Mutating a nanobody against a bacterial cold-shock domain protein

Target, a bacterial cold-shock domain (CSD) protein: MSDRQTGTVKWFDRVKGYGFIVQAQGPELFVHHKSVNGGHAVKQLIAGQPVSYIAAEGKLGKGMQAEHVEAL

Starting nanobody: QVQLQESGGGLVQAGGSLRLSCAASGYTSSITSMGWYRQAPGKEREFVAAINRGGTTYYADSVKGRFTISRDNAKNTVYLQMNSLKPEDTAVYYCAARVRRRGKGTYWGQGTQVTVSS

Predicted starting complex, target first:
């Protein structure tokens, strides 16, 4: 069911730890730093960066967000 | 670990060209992609271009058609050919290497200054 997709980081706020991904199709997708794969020291994204991710519904039905995000 | 050494920056007139190089050393077998990011004064670092192990390339929209990333696998070196340079391209350019998930994360070079005068 959950297919990996490719998109582009719109922006990512390193202080607040969240940002948005531009999808190939569909609305921009929220991403929290905890959903970015990798070690603690590298859990941040950079504007324009290509990423792969899984679009998933957030906890308690809080709408769609990006999970298992990896920089390409 | 992985070390990255950038070279090729400098001062160039608008419309000119520069070629950046980034040589990777150390535990290079774990590298899955290499690329370039840049940071202009007063701005956040932004993506420029990347090339993965399979040869797939990615470019920021602002540089498409002007910049070309390439890789010399024998030397573990990536190049960024920058043509038709504009003053807006002025920035410190950083090489980055992504490693396998077990090795985790991104390694960064120290950066090389590119200055484009009008």
């Amino acid at each position: 069911m959950s297919d990996r997709q490719t998109g582009t980081v719109k922006w990512f706020d390193r202080v607040k730890g969240y940002g948005f991904i531009v999808q190939a199709q569909g609305p921009e997708l929220f991403v929290h730093h905890k959903s970015v794969n990798g070690g603690h020291a590298v859990k941040q994204l950079i504007a324009g960066q290509p990423v792969s991710y899984i679009a998933a519904e957030g906890k308690l039905g809080k709408g769609m967000q990006a999970e298992h995000v990896e920089a390409l | 670990q992985v070390q990255l050494q950038e070279s090729g920056g400098g001062l160039v007139q608008a419309g000119g060209s520069l070629r950046l190089s980034c040589a990777a050393s150390g535990y290079t077998s774990s590298i899955t992609s290499m690329g370039w990011y840049r940071q202009a004064p007063g701005k956040e670092r932004e993506f420029v271009a990347a090339i993965n192990r399979g040869g797939t390339t990615y470019y920021a929209d602002s540089v498409k058609g002007r910049f070309t990333i390439s890789r010399d696998n024998a030397k573990n070196t990536v190049y960024l050919q920058m043509n038709s340079l504009k003053p807006e391209d002025t920035a410190v350019y950083y090489c980055a290497a992504r490693v396998r998930r077990r090795g985790k994360g991104t390694y960064w070079g120290q950066g090389t200054q590119v200055t484009v005068s009008s």

Residues were numbered sequentially along each chain, without an antibody scheme. The target site combined strand residues (Thr6, Gly48 to Pro50, Glu70, Ala71), helical residues (Ala41, Val42) and loop residues (Asn37 to Gly39, Ile46, Ala47, Leu72).

The starting nanobody leaned on its framework. Its Tyr37 and Trp108 lay against target Ile46, and Tyr37 hydrogen-bonded to Gln49. Its Phe47 formed a backbone hydrogen bond with target Ala47 and covered Gly48 to Pro50. In the binding loops (CDRs), Tyr58 rested on target Pro50 and Leu72, while Arg98 lay against target Ala71 and hydrogen-bonded to its backbone.

All structures and outcomes were computational predictions, and none was measured in a laboratory. Each round introduced mutations into the best nanobody so far, the template, and was judged against it.

Round 1. Changing serine 33 to alanine in CDR1, with arginine 98 to asparagine, glycine 105 to asparagine and threonine 106 to isoleucine in CDR3, weakened predicted binding. The variant could not be placed confidently on the target. The shorter Asn98 may have failed to reach target Ala71, but no mutation was tested alone.

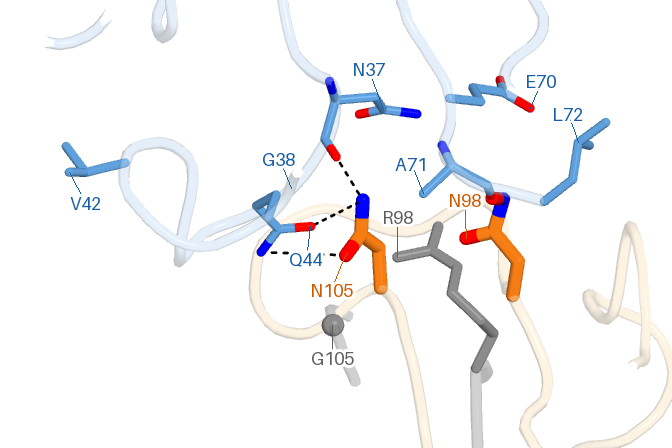
Arginine 98 to asparagine and glycine 105 to asparagine near target Val42 and Ala71, with old side chains gray, new ones orange and target residues blue. The close-ups each come from a single predicted structure, whose polar contacts are dashed; the text goes by what most predictions agree on, which may be fewer bonds.

Round 2. A variant carrying tyrosine 58 to lysine in CDR2, and arginine 98 to lysine, arginine 101 to lysine and glycine 105 to asparagine in CDR3, ranked lower. No dependable model of the complex emerged. Both arginine replacements preserved charge, but Lys58 put a charged chain where a ring had met target Pro50 and Leu72, probably a poor match for that nonpolar surface.

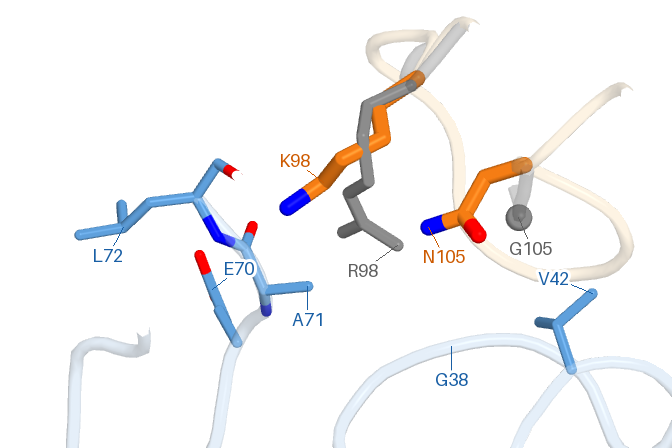
Arginine 98 to lysine and glycine 105 to asparagine, overlaid on the template's pose near target Val42 and Ala71.

Round 3. Together, serine 33 to proline, tyrosine 58 to tryptophan, lysine 104 to glutamate and threonine 106 to lysine were predicted to destabilize the complex. Ser33 had only grazed target Leu72, and the two CDR3 residues had lacked stable contacts. Proline may have strained CDR1, or tryptophan crowded target Pro50, but the new orientation was too uncertain to tell.

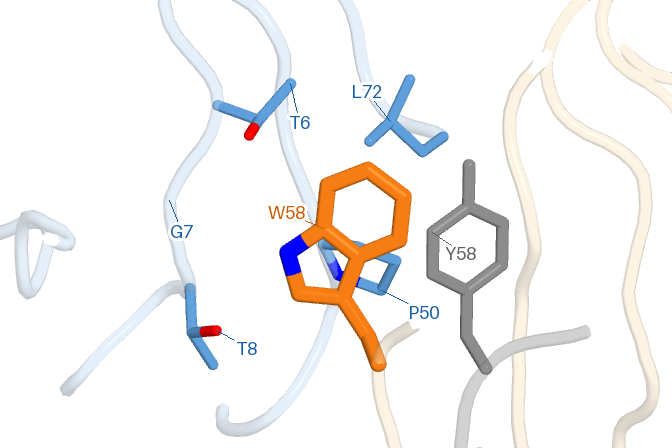
Tyrosine 58 to tryptophan beside target Thr6, Pro50 and Leu72.

Round 4. With asparagine 52 to leucine in CDR2 and lysine 104 to leucine in CDR3, predicted binding was much stronger. Neither original residue had engaged the target consistently. Now Leu52 nestled against target Leu72, Leu104 lay along target Glu70, and the unchanged Tyr58 also reached target Thr6. Leucine can bury nonpolar surface against another leucine or the carbon stem of a glutamate, which plausibly explained the gain, although each mutation's share was unknown. This variant became the template.

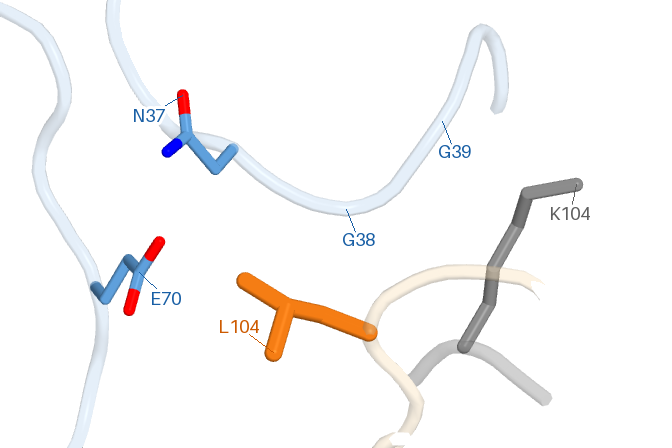
Lysine 104 to leucine beside target Asn37, Gly38, Gly39 and Glu70.

Round 5. Threonine 32 to isoleucine and serine 33 to leucine in CDR1, arginine 53 to lysine in CDR2, and arginine 98 to isoleucine were expected to reduce affinity greatly. Of the old residues, only Arg98 had made a firm contact, with target Ala71. The variant had no reliable placement, perhaps because the branched side chains at 33 and 98 fitted poorly around the end of the target chain.

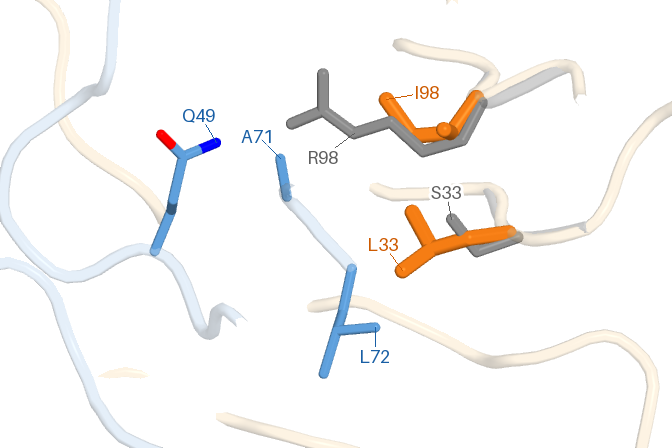
Arginine 98 to isoleucine and serine 33 to leucine, overlaid on the template's pose near target Ala71 and Leu72.

Round 6. The CDR2 pair leucine 52 to histidine and tyrosine 58 to phenylalanine ranked lower. The more polar His52 lost the contact with target Leu72. Phe58 kept target Pro50 and Leu72 but no longer met Thr6, suggesting that the tyrosine hydroxyl had extended the ring's reach. Either loss could have mattered.

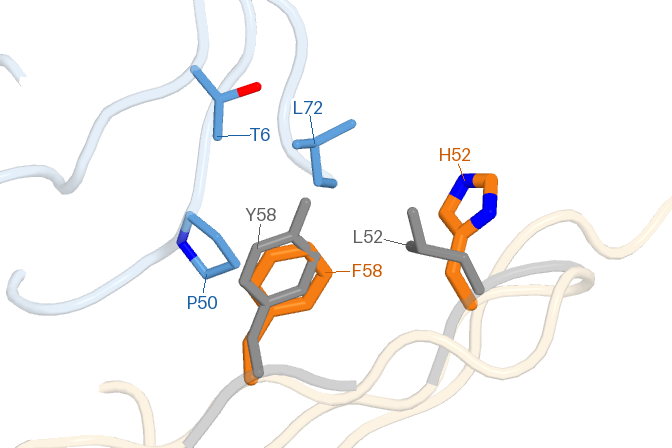
Tyrosine 58 to phenylalanine and leucine 52 to histidine beside target Thr6, Pro50 and Leu72.

Round 7. After serine 33 to tyrosine, tyrosine 58 to isoleucine, arginine 98 to alanine and arginine 100 to lysine, predicted binding was far weaker. In the template, Arg100 of CDR3 formed a salt bridge with target Glu70. Lysine kept the charge but not arginine's forked hydrogen-bonding group, and Ile58 lacked the broad ring that had spanned target Thr6, Pro50 and Leu72. Without a trustworthy structure, these remained only possible causes.

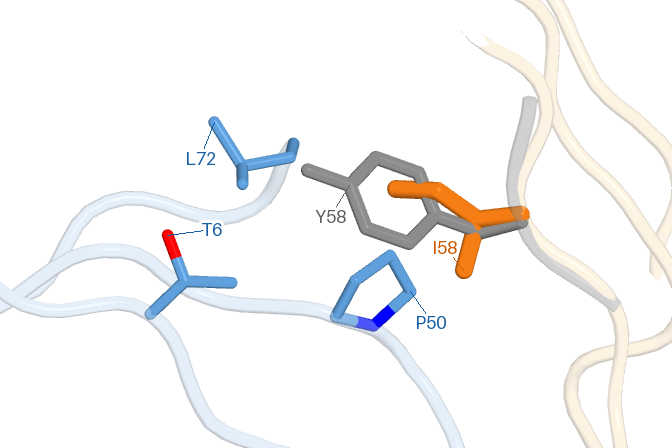
Tyrosine 58 to isoleucine, overlaid on the template's pose near target Thr6, Pro50 and Leu72.

Round 8. Leucine 52 to methionine with arginine 98 to leucine was predicted to destabilize the complex severely. The old residues had lain against target Leu72 and Ala71, respectively, and the new ones could not be located with confidence. Both replacements were hydrophobic, so nonpolar character alone seemed insufficient here.

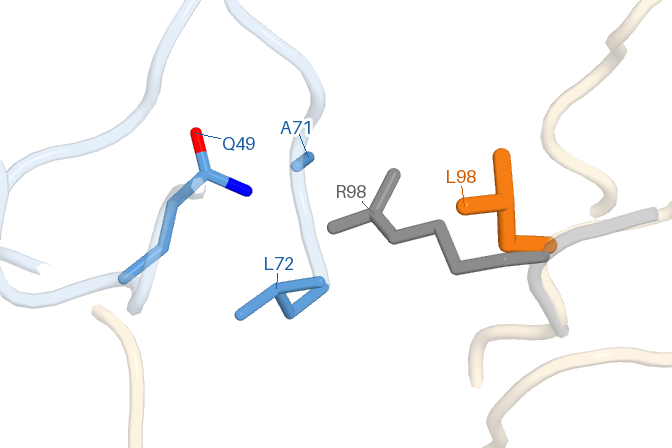
Arginine 98 to leucine, overlaid on the template's pose near target Gln49, Ala71 and Leu72.

Round 9. The combination of serine 33 to glutamate, leucine 52 to arginine, arginine 100 to histidine and leucine 104 to phenylalanine ranked far lower. No clear binding mode appeared. Two charged residues now occupied positions that had faced the nonpolar target Leu72, while histidine, short and mostly neutral, was unlikely to maintain the salt bridge to target Glu70.

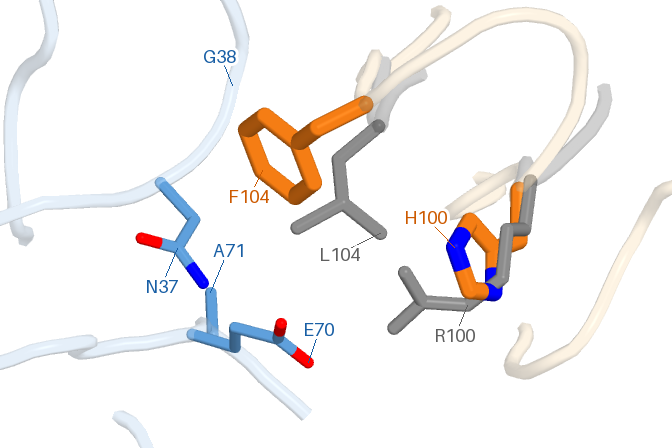
Leucine 104 to phenylalanine and arginine 100 to histidine, overlaid on the template's pose near target Glu70 and Ala71.

Round 10. Mutating leucine 52 to arginine, tyrosine 58 to valine, arginine 100 to histidine and leucine 104 to phenylalanine was expected to reduce affinity sharply. All four original residues had contacted the target, and the complex became ill defined. Three mutations recurred from round 9, making them reasonable suspects, though the small Val58 may also have contributed.

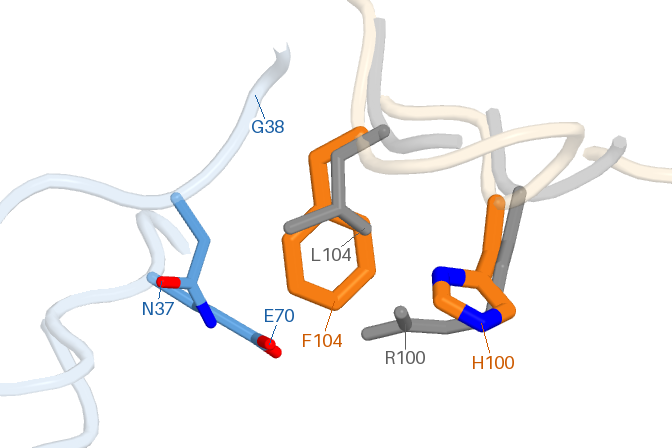
Leucine 104 to phenylalanine and arginine 100 to histidine, overlaid on the template's pose near target Asn37, Gly38 and Glu70.

Round 11. Arginine 98 to tryptophan and arginine 100 to tyrosine made predicted binding much weaker. The variant's position was unresolved, but tyrosine could not replace the charge pairing with target Glu70, and tryptophan may have been too bulky beside target Ala71.

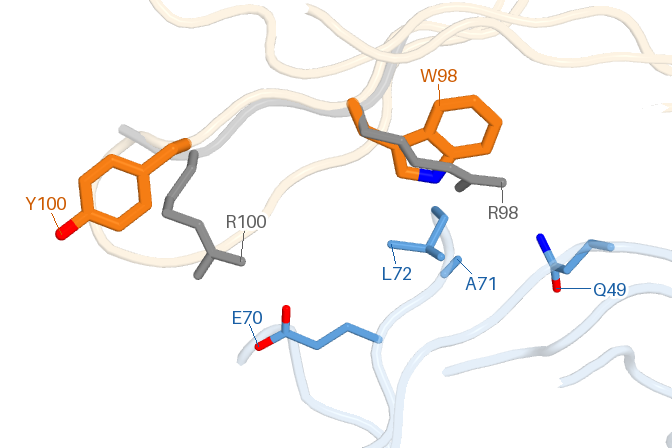
Arginine 98 to tryptophan and arginine 100 to tyrosine, overlaid on the template's pose near target Glu70 and Ala71.

Round 12. Leucine 52 to threonine, with arginine 98 to valine, arginine 102 to glycine and glycine 103 to serine in CDR3, left predicted binding essentially unchanged. Thr52 let go of target Leu72, Val98 only brushed target Ala71 and Leu72, and positions 102 and 103 had no stable contact before or after. The contacts did not explain why these losses were tolerated. The round 4 template was retained.

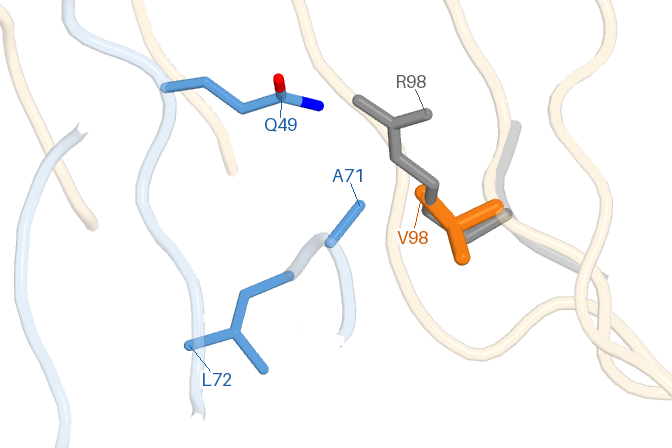
Arginine 98 to valine beside target Gln49, Ala71 and Leu72.

Round 13. A design with tyrosine 58 to threonine, arginine 98 to valine, arginine 100 to histidine and leucine 104 to arginine ranked much lower. Its orientation on the target was doubtful. Since Val98 had just been tolerated, the likelier causes were removing the ring at 58 or replacing both residues that had held target Glu70.

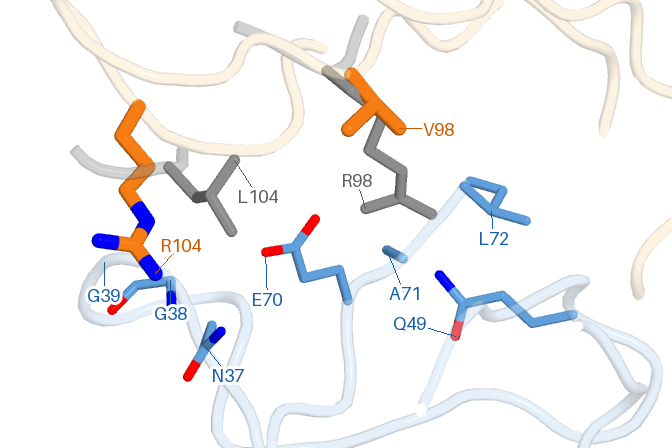
Leucine 104 to arginine and arginine 98 to valine near target Gly39, Glu70 and Ala71.

Round 14. Leucine 52 to tryptophan and arginine 98 to phenylalanine were predicted to destabilize the complex markedly. Large, rigid rings may have overfilled the space beside target Ala71 and Leu72, where the old side chains had rested, although no convincing structure was available to confirm a clash.

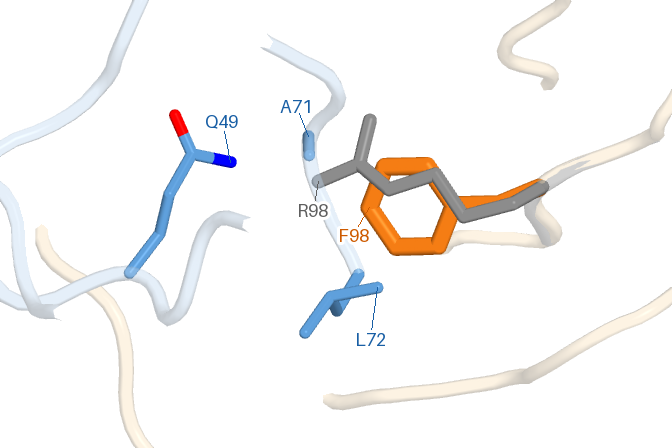
Arginine 98 to phenylalanine, overlaid on the template's pose near target Gln49, Ala71 and Leu72.

Round 15. Arginine 53 to lysine, arginine 98 to valine, glycine 105 to serine and threonine 106 to isoleucine were together expected to enhance affinity greatly. Where Thr106 had lacked a stable partner, Ile106 settled against Ala41 and Val42 of the target helix. Ser105 skimmed target Val42, Val98 lightly met target Ala71 and Leu72, and position 53 remained unengaged. The retained Leu104 now also formed a backbone hydrogen bond with target Gly39. The new hydrophobic contact offered the simplest explanation, but Ile106 was never isolated and had not rescued round 1. All four mutations entered the template.

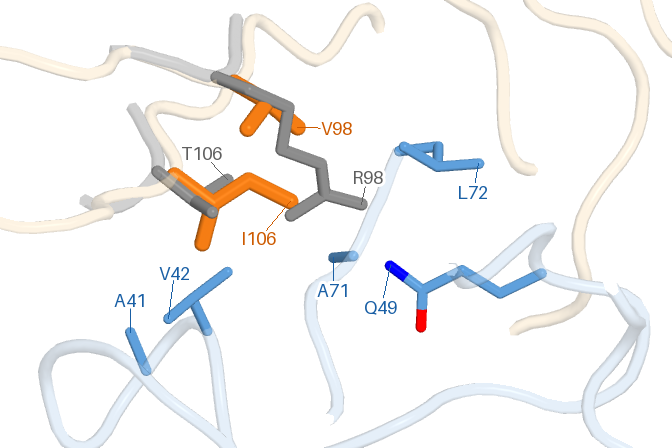
Arginine 98 to valine and threonine 106 to isoleucine near target Ala41, Val42, Ala71 and Leu72.

Round 16. With serine 33 to tyrosine, leucine 104 to phenylalanine, serine 105 to tyrosine and isoleucine 106 to phenylalanine, predicted binding was far weaker. The prediction settled on no definite arrangement. Three consecutive rings may have kept CDR3 from lying close to target Gly39, Ala41 and Val42.

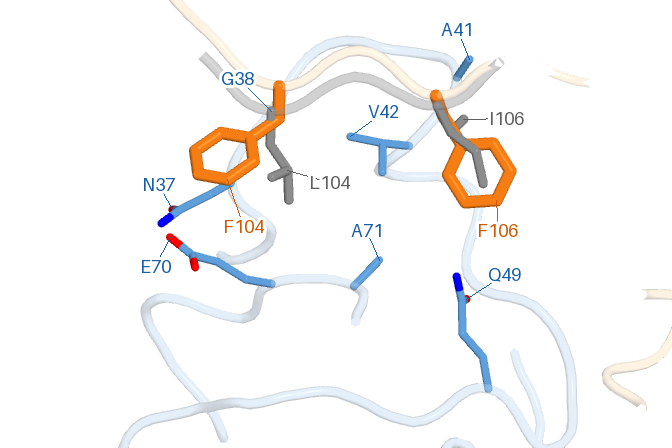
Leucine 104 to phenylalanine and isoleucine 106 to phenylalanine, overlaid on the template's pose near target Ala41, Val42 and Glu70.

Round 17. The pair serine 33 to glycine and serine 105 to histidine ranked far lower. The serines had made only glancing contact with target Leu72 and Val42, respectively, yet the variant could not be positioned reliably. Such light contacts did not explain the drop, though added flexibility at 33 or bulk at 105 might have.

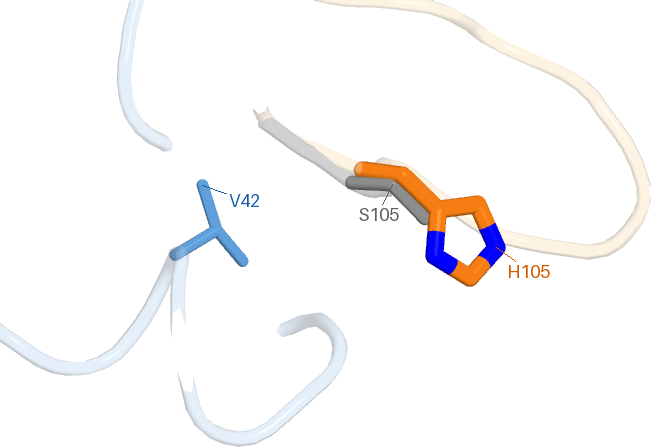
Serine 105 to histidine, overlaid on the template's pose near target Val42.

Round 18. Serine 33 to isoleucine, valine 98 to tyrosine, arginine 100 to aspartate and leucine 104 to histidine were expected to reduce affinity severely. The new contacts were uncertain. Asp100 would probably repel target Glu70, which arginine had attracted, and His104 removed the aliphatic side chain that had lain against the same glutamate.

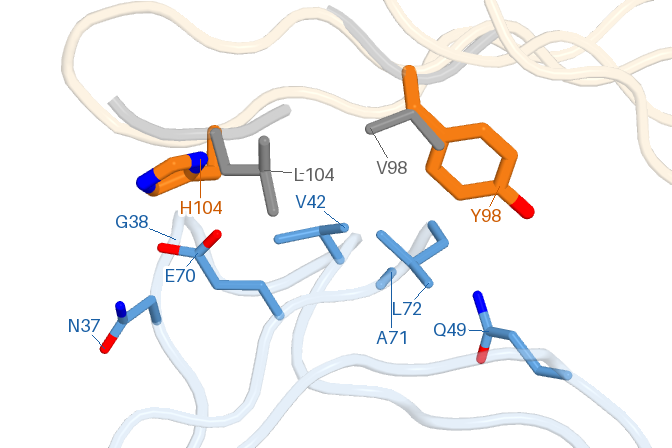
Leucine 104 to histidine and valine 98 to tyrosine, overlaid on the template's pose near target Gly38, Glu70 and Ala71.

The best design was the round 15 template, which carried Leu52 and Leu104 from round 4 along with Lys53, Val98, Ser105 and Ile106. It ranked far higher than the starting nanobody, and its interface was predicted with confidence.

Final nanobody: QVQLQESGGGLVQAGGSLRLSCAASGYTSSITSMGWYRQAPGKEREFVAAILKGGTTYYADSVKGRFTISRDNAKNTVYLQMNSLKPEDTAVYYCAAVVRRRGLSIYWGQGTQVTVSS

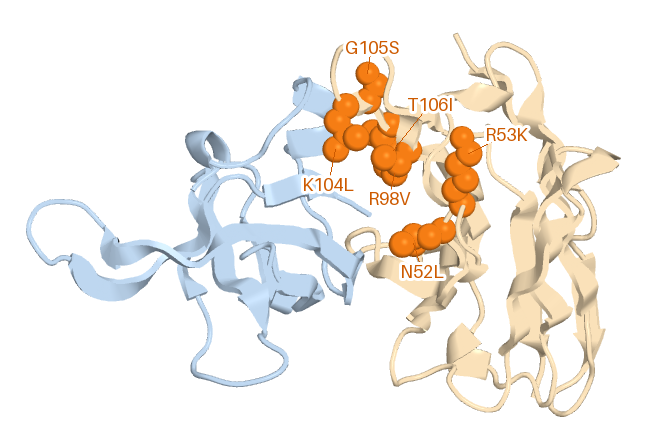
The whole final complex, with the target pale blue, the nanobody pale orange and side chains that differ from the start as orange spheres.

The predictions favored a binder with an aromatic core: Tyr37, Phe47 and Trp108 over target Ile46 to Pro50, and Tyr58 across target Thr6, Pro50 and Leu72. The three framework residues were never varied, while every variant replacing Tyr58 ranked lower. Around this core, they favored medium-sized aliphatic side chains: Leu104 against target Glu70, with its backbone bonded to Gly39, Ile106 on target Ala41 and Val42, and Leu52 on target Leu72, although threonine at 52 was tolerated in one combination. Arg100 supplied the preferred positive charge opposite target Glu70.

At the margins, the predictions favored compact binder residues, with serine at 33 and 105 and valine at 98. They disfavored designs that replaced Arg100 or Ser33, put a charge at 52, or introduced rings at 52, 98 or 104 to 106. Because mutations always came in groups, these preferences applied to the combinations tried and were less certain for any single residue.